# Fitting an antibody to the strands and loops of TDRD12

How do you hold a surface that mixes long, charged side chains with stretches of nearly bare backbone? That is the problem at this site on TDRD12, a putative ATP-dependent RNA helicase from Bombyx mori. Lysines and an arginine project from its strands, the neighboring loops contain glycines, and a binder has to compete with water for both.

Our target sequence is: LSKPKICWSQNKNTVKLKILIAGIEDYKLKIEDRAVAFSANHCDVEYGFKLELYGVVDVNKSRHSNKGQYVLVTMTKLMCRNWLALT

We start from this antibody Fv: VH: QVQLVQSGAEVKKPGASVKVSCKAFGYTFTGHWMHWVRQAPGQGLEWVGWINPNEGFTSYAQKFQGRVTMTRDTSISTAYMELSRLRSDDTAVYYCARWDLKYDFGAFDVWGQGTMVTVSS VL: DIQMTQSPSSVSASVGDRVTIACRASQDIVSQLNWYQQRPGKAPQLLIYASSSLQSGVPSRFSGSGSGTDFTLTINSLQPEDFATYYCQQEDMFPYTFGGGTKLEIK

Structure prediction before any mutation:
């Protein structure tokens, strides 16, 4: 199971996670209050990961979107403060 | 000035192939993905596929799989779309369009002028 | 696939009128919606991205609004050059789909 490259950024209200798999068409992404899970089959390679997050997110205000060059995960923090790390 | 300039109109018979070019001006060609969108006469817009001009990776809409090939030549900042085994319902204007991301929002911010491809007996 | 439904399919209006065009997505796309203008015989041009952000060079009489599933393009004080077909497009999930278009006729 291959792990894709990821990068992330934040402000005090949100965490953005970019999953750097270009041109992916089908993927599964689950956001839980303290975890994010990703899986996909792309070009006959299985990708996947699960991250245990540093802080708690509001699942109902969190979402994901396919930007072509990457998959964007936008998570709303439950507590509006900076995290010291992604995990 | 950012601009996409496409090759001229083509008239083809069923079963033939066509290759449309799209030359980029005024920006770094490899810095943006290129999409192809077509429009049959009197109809709406239909996505054909994209090419990542930096690496040459492509993806095509299912209905075009096996008939379309997208390529590029980075030395002349030009993208190409070739469609084979043409049918009369491939008659359309074919556009190249640059995909641009601003603050993680994407759009087709620059379009070529279009290339009319007519397929008739 | 996310279905994009535009209404009306055509509209006639006079110069100086205020015109609104609707676009509905089959699922929540938040603000991942673009508007394009296509004048007769010309390529489409980007008007609005991110639901409400004006593309550079677009006159301020154009505005966009909405989020979730329901979106609106508004043209205030319609001008003769606004005679065109308008398309919405979602950019949330592949394939990026377009609405069927709204033809604006000026009379």
């Amino acid at each position: 199971l291959s792990k894709p490259k990821i990068c992330w950024s934040q402000n005090k209200n949100t965490v953005k996670l970019k999953i750097l798999i270009a041109g992916i068409e089908d993927y599964k992404l689950k956001i839980e209050d303290r975890a994010v899970a990703f899986s996909a089959n792309h070009c006959d390679v299985e990708y996947g990961f699960k991250l245990e997050l540093y802080g708690v997110v509001d699942v109902n205000k969190s979402r994901h979107s396919n930007k072509g060059q990457y998959v964007l995960v936008t998570m709303t923090k439950l507590m509006c403060r900076n995290w010291l790390a992604l995990t | 000035q950012v601009q996409l300039v496409q090759s001229g109109a083509e008239v083809k018979k069923p079963g033939a192939s066509v290759k449309v070019s799209c030359k980029a001006f005024g920006y770094t060609f490899t810095g943006h993905w290129m999409h192809w969108v077509r429009q049959a006469p009197g109809q709406g817009l239909e996505w054909v596929g994209w090419i990542n001009p930096n690496e040459g990776f492509t993806s095509y809409a299912q209905k075009f799989q096996g008939r379309v090939t997208m390529t590029r030549d980075t030395s002349i900042s030009t993208a190409y779309m070739e469609l084979s085994r043409l049918r009369s319902d491939d008659t359309a204007v074919y556009y190249c369009a640059r995909w641009d991301l601003k603050y993680d929002f994407g759009a087709f911010d620059v379009w070529g002028q279009g290339t009319m491809v007519t397929v008739s007996s | 696939d996310i279905q994009m439904t535009q209404s009306p399919s055509s509209v006639s209006a006079s110069v100086g009128d205020r015109v609104t065009i609707a676009c509905r997505a089959s699922q929540d796309i938040v603000s991942q919606l673009n508007w394009y203008q296509q004048r007769p015989g010309k390529a489409p041009q980007l008007l609005i991205y991110a639901s409400s952000s004006l593309q550079s060079g677009v006159p301020s009489r154009f505005s966009g609004s909405g989020s979730g599933t329901d979106f609106t393009l508004t043209i205030n004080s319609l001008q003769p050059e606004d005679f065109a077909t308008y398309y919405c497009q979602q950019e949330d999930m592949f394939p990026y789909t377009f609405g069927g278009g709204t033809k604006l006729e000026i009379k």

Antibody residues carry H: for the heavy chain or L: for the light chain, while target residues have no prefix. Numbering runs sequentially along each chain shown. Every structure and every effect on binding here comes from computation, and none has been measured.

## Where the two CDR3 loops meet the target

We begin with phenylalanine in place of L:Met93, a CDR-L3 residue that only grazes the target's Tyr27, His64, Ser65 and Asn66. Predicted binding strength for this variant seems far lower than for the starting design. The new complex cannot be placed with confidence, so we have no contacts to explain the drop, and the methionine stays.

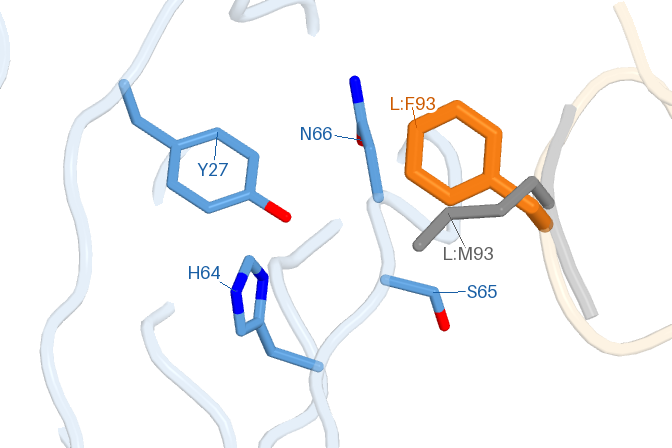
Phenylalanine (orange) in place of L:Met93 (gray), with the target's Tyr27, His64, Ser65 and Asn66 (blue) and the old binder laid onto the new pose. Here and below, any dashes link polar atoms that lie close in one sampled model; only those that persist from model to model count as bonds in the text.

The next design has two substitutions, glutamate in place of H:Leu101 and tryptophan in place of L:Met93. The leucine, in CDR-H3, rests against Lys67 and Tyr70, and the methionine makes the glancing contacts we just met. The predicted effect is strongly favorable, and this becomes the best design so far.

H:Glu101 lies against Tyr70 and hydrogen bonds to it, while L:Trp93 spreads over Tyr27, His64, Ser65 and Asn66. Elsewhere, H:Phe57 meets Ala22, H:Trp50 leaves Gly23, and H:Asp104 gives up its hydrogen bond to Tyr70 while settling against Lys16. A broad indole plausibly fills space that methionine leaves open, and an acid may suit these basic surroundings, but we cannot divide the credit.

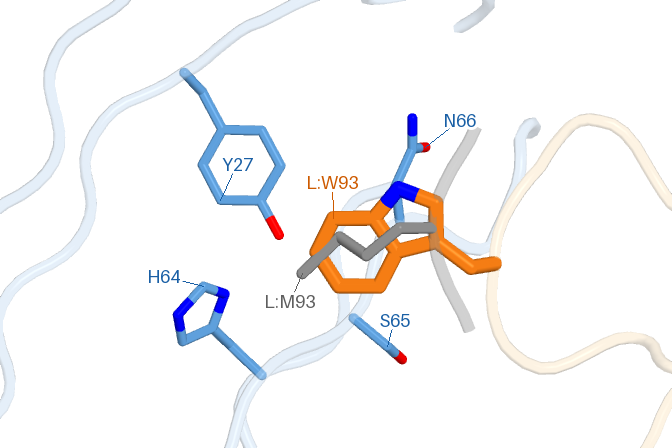
Tryptophan in place of L:Met93, with the target's Tyr27, His64, Ser65 and Asn66.

## The heavy chain against the glycine loops

Now take arginine in place of H:Ser59, a CDR-H2 residue with no lasting contact to the target. Predicted affinity stays about level with the best design so far, so serine remains. Yet the arginine reaches Gly23 and Glu25, hydrogen bonding to the backbone of the first and forming a salt bridge with the second. Across the interface, L:Trp93 loses His64 and L:Phe94 stops packing against Asn66, which may offset those gains.

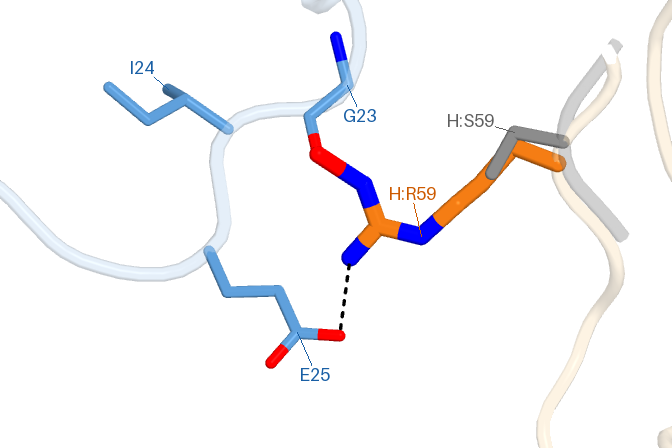
Arginine in place of H:Ser59, with the target's Gly23, Ile24 and Glu25.

Also in CDR-H2, consider tyrosine in place of H:Trp50, whose rings now lie on Gly68 and Gln69. As far as predicted binding goes, this is highly detrimental, and we keep the tryptophan. The antibody adopts a different pose, with the tyrosine merely brushing Asn82. Glycine leaves its backbone open to a flat partner, and a single ring may cover too little of it to hold the original arrangement.

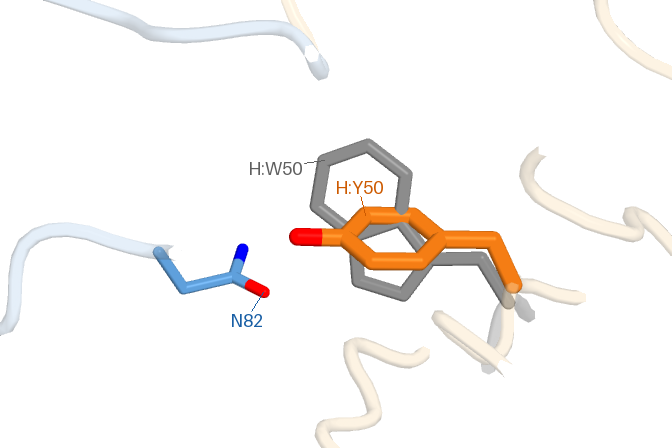
Tyrosine in place of H:Trp50, with the target's Asn82 and the old binder laid onto the new pose.

What about glutamine in place of H:Ser59, the serine that has no steady partner? Grafting it onto the best design so far leaves the modelled grip essentially unchanged, and it is set aside. Glutamine touches Gly23 and hydrogen bonds to its backbone, and H:Trp99 gains a hydrogen bond to Gln69. These bonds may do little more than repay the cost of displacing water.

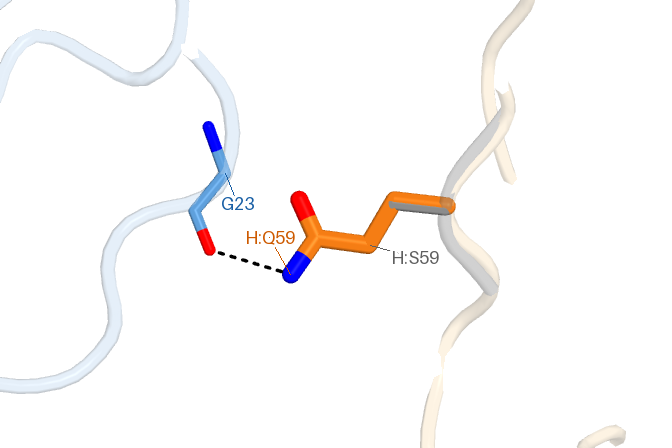
Glutamine in place of H:Ser59, with the target's Gly23.

Over in CDR-H1, we have histidine in place of H:Trp33, which leans on Ala22 and Gln69. The computed verdict is far worse, so tryptophan stays. No reliable pose emerges, and any explanation is a guess: the smaller, more polar ring may fail to span the two target loops.

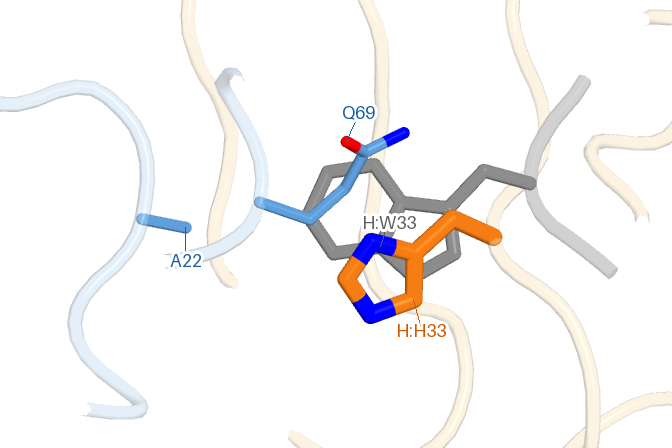
Histidine in place of H:Trp33, with the target's Ala22 and Gln69.

Next comes lysine in place of H:Ser59, which still makes no regular contact. Predicted binding strength seems higher than for the best design so far, and the lysine is carried forward. It lies against Gly23, hydrogen bonds to that backbone and forms a salt bridge with Glu25, while H:Trp50 trades Gln69 for Gly23.

Pairing with Glu25 could explain the advantage over serine and glutamine. But arginine makes that pair too, so charge cannot be the whole story. Perhaps the slimmer lysine fits more easily, since it spares the light-chain contacts lost with arginine.

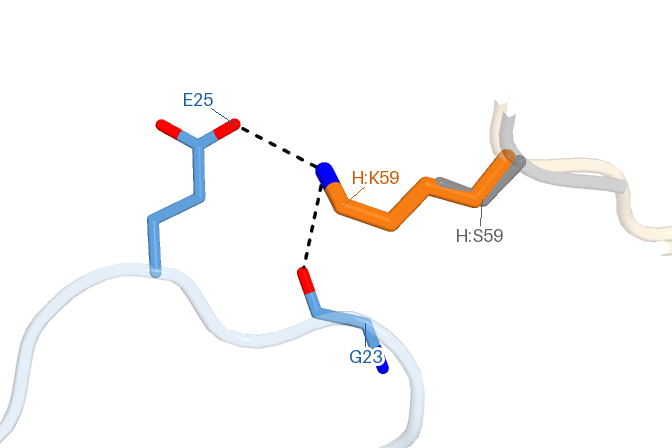
Lysine in place of H:Ser59, with the target's Gly23 and Glu25.

## Heavy-chain rings beside the strands and loops

We turn to CDR-H3, with glutamine in place of H:Tyr103, whose one steady contact is a backbone hydrogen bond to Lys18. The prediction shows no real effect, and tyrosine is retained. Glutamine makes the same bond, which suggests that the tyrosine ring contributes little.

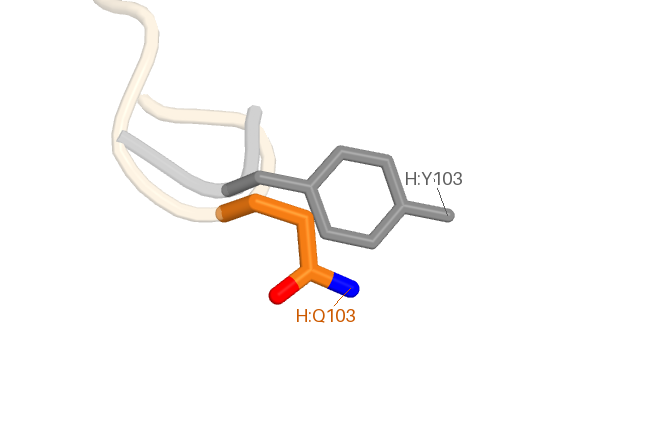
Glutamine in place of H:Tyr103, with no target residue near enough to draw.

Now put phenylalanine in place of H:Tyr103, removing a hydroxyl from that same partner of Lys18. For this variant, expected affinity stays about level, and again we keep tyrosine. The phenylalanine settles against Cys7, Trp8, Ser9 and Lys18, with backbone hydrogen bonds to Lys18 and Tyr70. Meanwhile L:Trp93 loses His64. The contacts do not clearly explain why so much extra packing buys nothing.

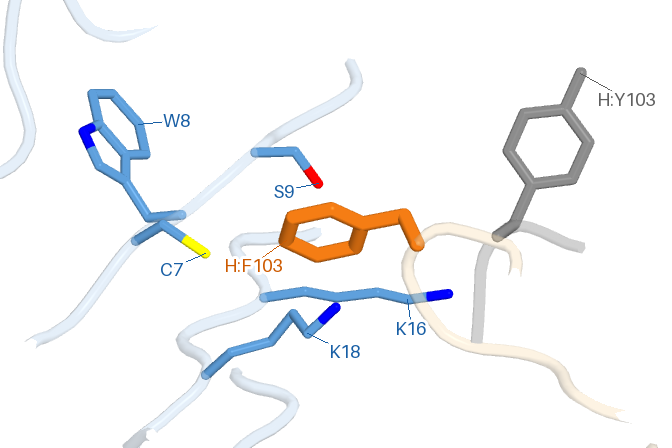
Phenylalanine in place of H:Tyr103, with the target's Cys7, Trp8, Ser9, Lys16 and Lys18.

Back in CDR-H2, we have histidine in place of H:Trp50, which at this point covers Gly23 and Gly68. For modelled binding, the substitution is severely detrimental, and it is dropped. Histidine only skims Gln69, and H:Lys59 no longer packs against Gly23. New salt bridges from H:Glu101 and H:Asp104 to Lys18 do not rescue the design. With two smaller aromatics faring so poorly, the breadth of the indole is probably what matters.

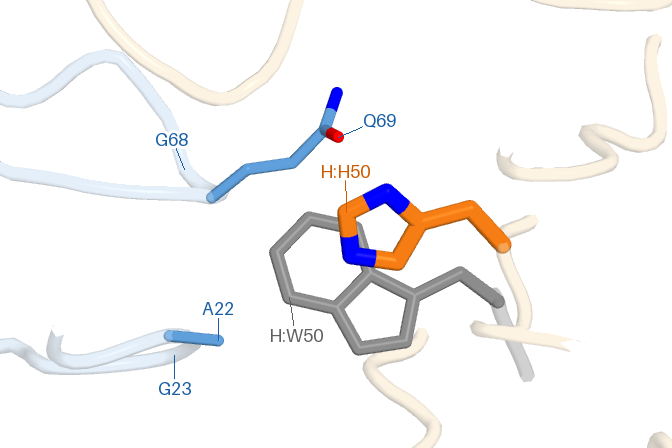
Histidine in place of H:Trp50, with the target's Ala22, Gly23, Gly68 and Gln69.

Then there is tryptophan in place of H:Tyr103, still tied to Lys18 by its backbone alone. Adding it to the best design so far slightly improves the predicted grip, and it is kept. The tryptophan lies across Trp8, Ser9, Lys16 and Lys18, with backbone hydrogen bonds to Lys18 and Tyr70, while H:Asp104 loses its packing on Lys16. Lysine has a long hydrocarbon stem that can rest on a ring. Reaching both lysines may give tryptophan its small edge over tyrosine, glutamine and phenylalanine.

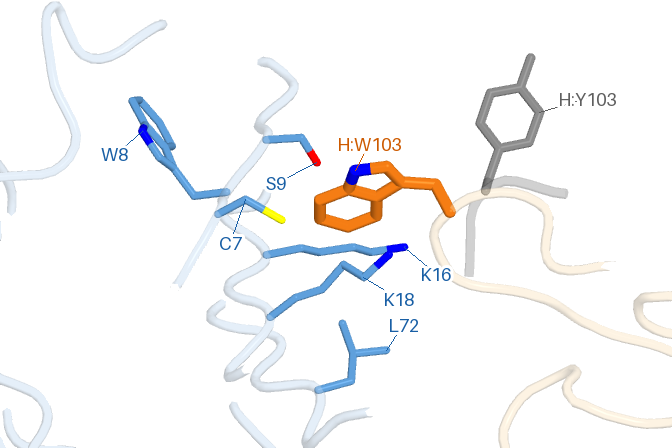
Tryptophan in place of H:Tyr103, with the target's Cys7, Trp8, Ser9, Lys16, Lys18 and Leu72.

## Along the target from Arg63 to Gln69

This design combines threonine in place of H:Trp99 with tyrosine in place of L:Gln32. The tryptophan, in CDR-H3, just brushes Gln69, and the glutamine, in CDR-L1, scarcely reaches Lys67. The computed call is worse, and the pair is not adopted.

H:Thr99 still grazes Gln69, and L:Tyr32 rests on Lys67 and Leu72. However, H:Trp50 and H:Lys59 both lose their packing on Gly23, and H:Glu101 switches its hydrogen bond from Tyr70 to Gln69. The bulky H:Trp99 may support its neighbors, although a double substitution cannot establish that.

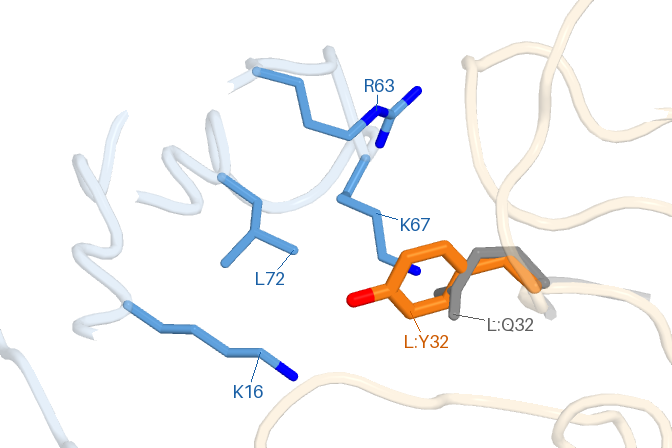
Tyrosine in place of L:Gln32, with the target's Lys16, Arg63, Lys67 and Leu72.

Another pair puts methionine in place of H:Trp33 and asparagine in place of L:Asp92. The tryptophan spans Ala22 and Gln69. The aspartate, in CDR-L3, forms a salt bridge with Arg63 and hydrogen bonds to Ser65 through both backbone and side chain. Predicted binding strength seems lower than for the best design so far, so neither is kept.

Methionine holds Gln69 but misses Ala22. Asparagine retains only the backbone bond to Ser65, and Arg63 pairs with L:Asp28 instead. Either the lost ring or the lost charge could be responsible, or both.

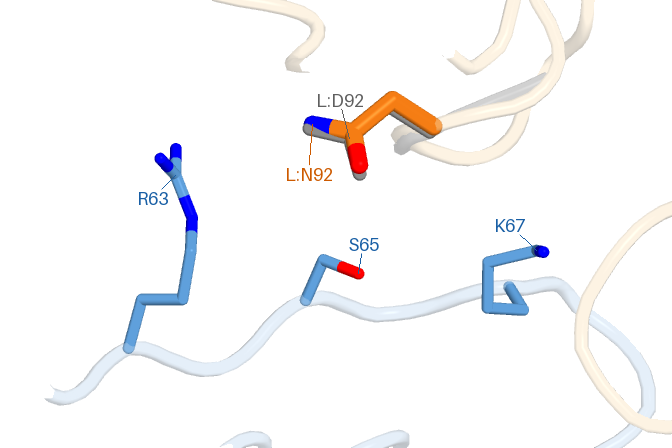
Asparagine in place of L:Asp92, with the target's Arg63, Ser65 and Lys67.

Within CDR-L1, we now combine serine in place of L:Val30 with tyrosine in place of L:Gln32. The valine sits against Arg63, and the glutamine is at the fringe of Lys67. The predicted effect is slightly favorable, and both substitutions go forward.

Serine hardly touches Arg63, while tyrosine again covers Lys67 and Leu72. That added packing is a plausible source of the gain, but neither substitution is tested alone. Since tyrosine is tolerated here, suspicion for its earlier poor showing falls more on the accompanying H:Thr99.

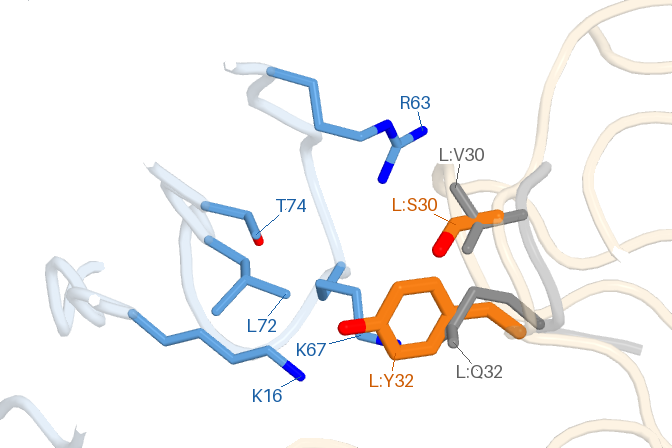
Serine in place of L:Val30 and tyrosine in place of L:Gln32, with the target's Lys16, Arg63, Lys67, Leu72 and Thr74.

Now consider threonine in place of L:Asp92, the partner of Arg63 and Ser65. Relative to the best design so far, predicted affinity falls, and aspartate stays. Like asparagine, threonine keeps only the backbone bond to Ser65, and L:Asp28 takes over the salt bridge. This time the substitution stands alone, so we have better grounds to infer that the carboxylate matters at this position.

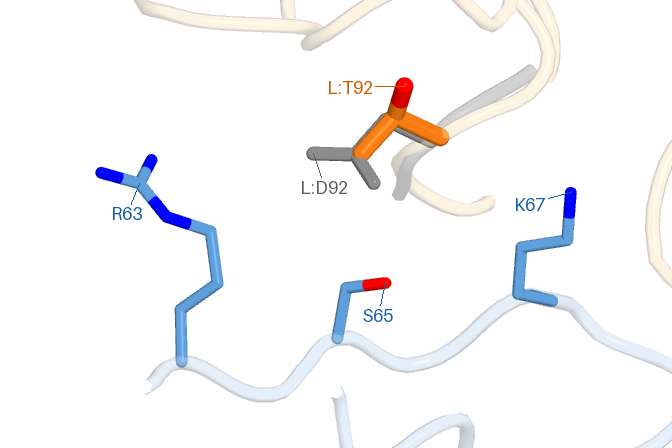
Threonine in place of L:Asp92, with the target's Arg63, Ser65 and Lys67.

## The interface as a whole

The best design overall carries H:Lys59, H:Glu101, H:Trp103, L:Ser30, L:Tyr32 and L:Trp93. It is predicted to bind far better than the start, and its interface is modelled with confidence.

Its sequence is: VH: QVQLVQSGAEVKKPGASVKVSCKAFGYTFTGHWMHWVRQAPGQGLEWVGWINPNEGFTKYAQKFQGRVTMTRDTSISTAYMELSRLRSDDTAVYYCARWDEKWDFGAFDVWGQGTMVTVSS VL: DIQMTQSPSSVSASVGDRVTIACRASQDISSYLNWYQQRPGKAPQLLIYASSSLQSGVPSRFSGSGSGTDFTLTINSLQPEDFATYYCQQEDWFPYTFGGGTKLEIK

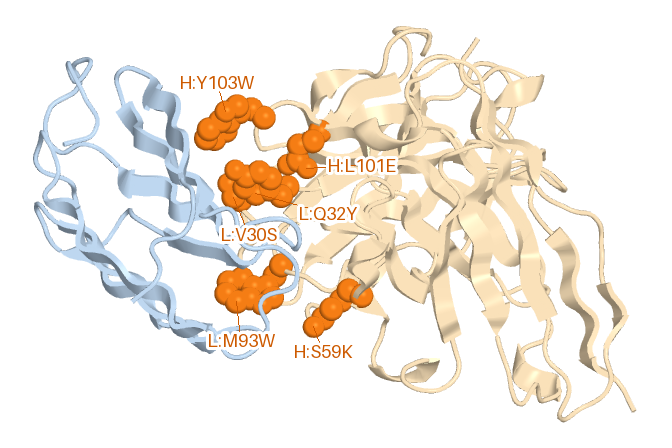
The whole final complex, with the target in pale blue, the binder in pale orange and the side chains that differ from the start as orange spheres.

So what does this target want? The predictions favor broad rings against its loops, with H:Trp33 on Ala22 and Gln69 and H:Trp50 on Gly68 and Gln69. They also favor well-placed charges: L:Asp92 facing Arg63, and H:Lys59 facing Glu25, where arginine and glutamine bring no gain. The acids L:Glu91 and H:Asp104 pair with Lys67 and Lys16, though neither is varied.

H:Glu101 beside Tyr70 and L:Trp93 over Ser65 and Asn66 bring a large predicted gain as a pair. Smaller gains come from H:Trp103 across the strand lysines, and from L:Tyr32 together with L:Ser30.

The predictions argue against smaller rings in place of H:Trp33 or H:Trp50, phenylalanine in place of L:Met93, a neutral replacement for L:Asp92 and, more tentatively, shrinking H:Trp99. They also caution us against judging a substitution by its new contacts alone, because several designs gain contacts with no rise in predicted affinity.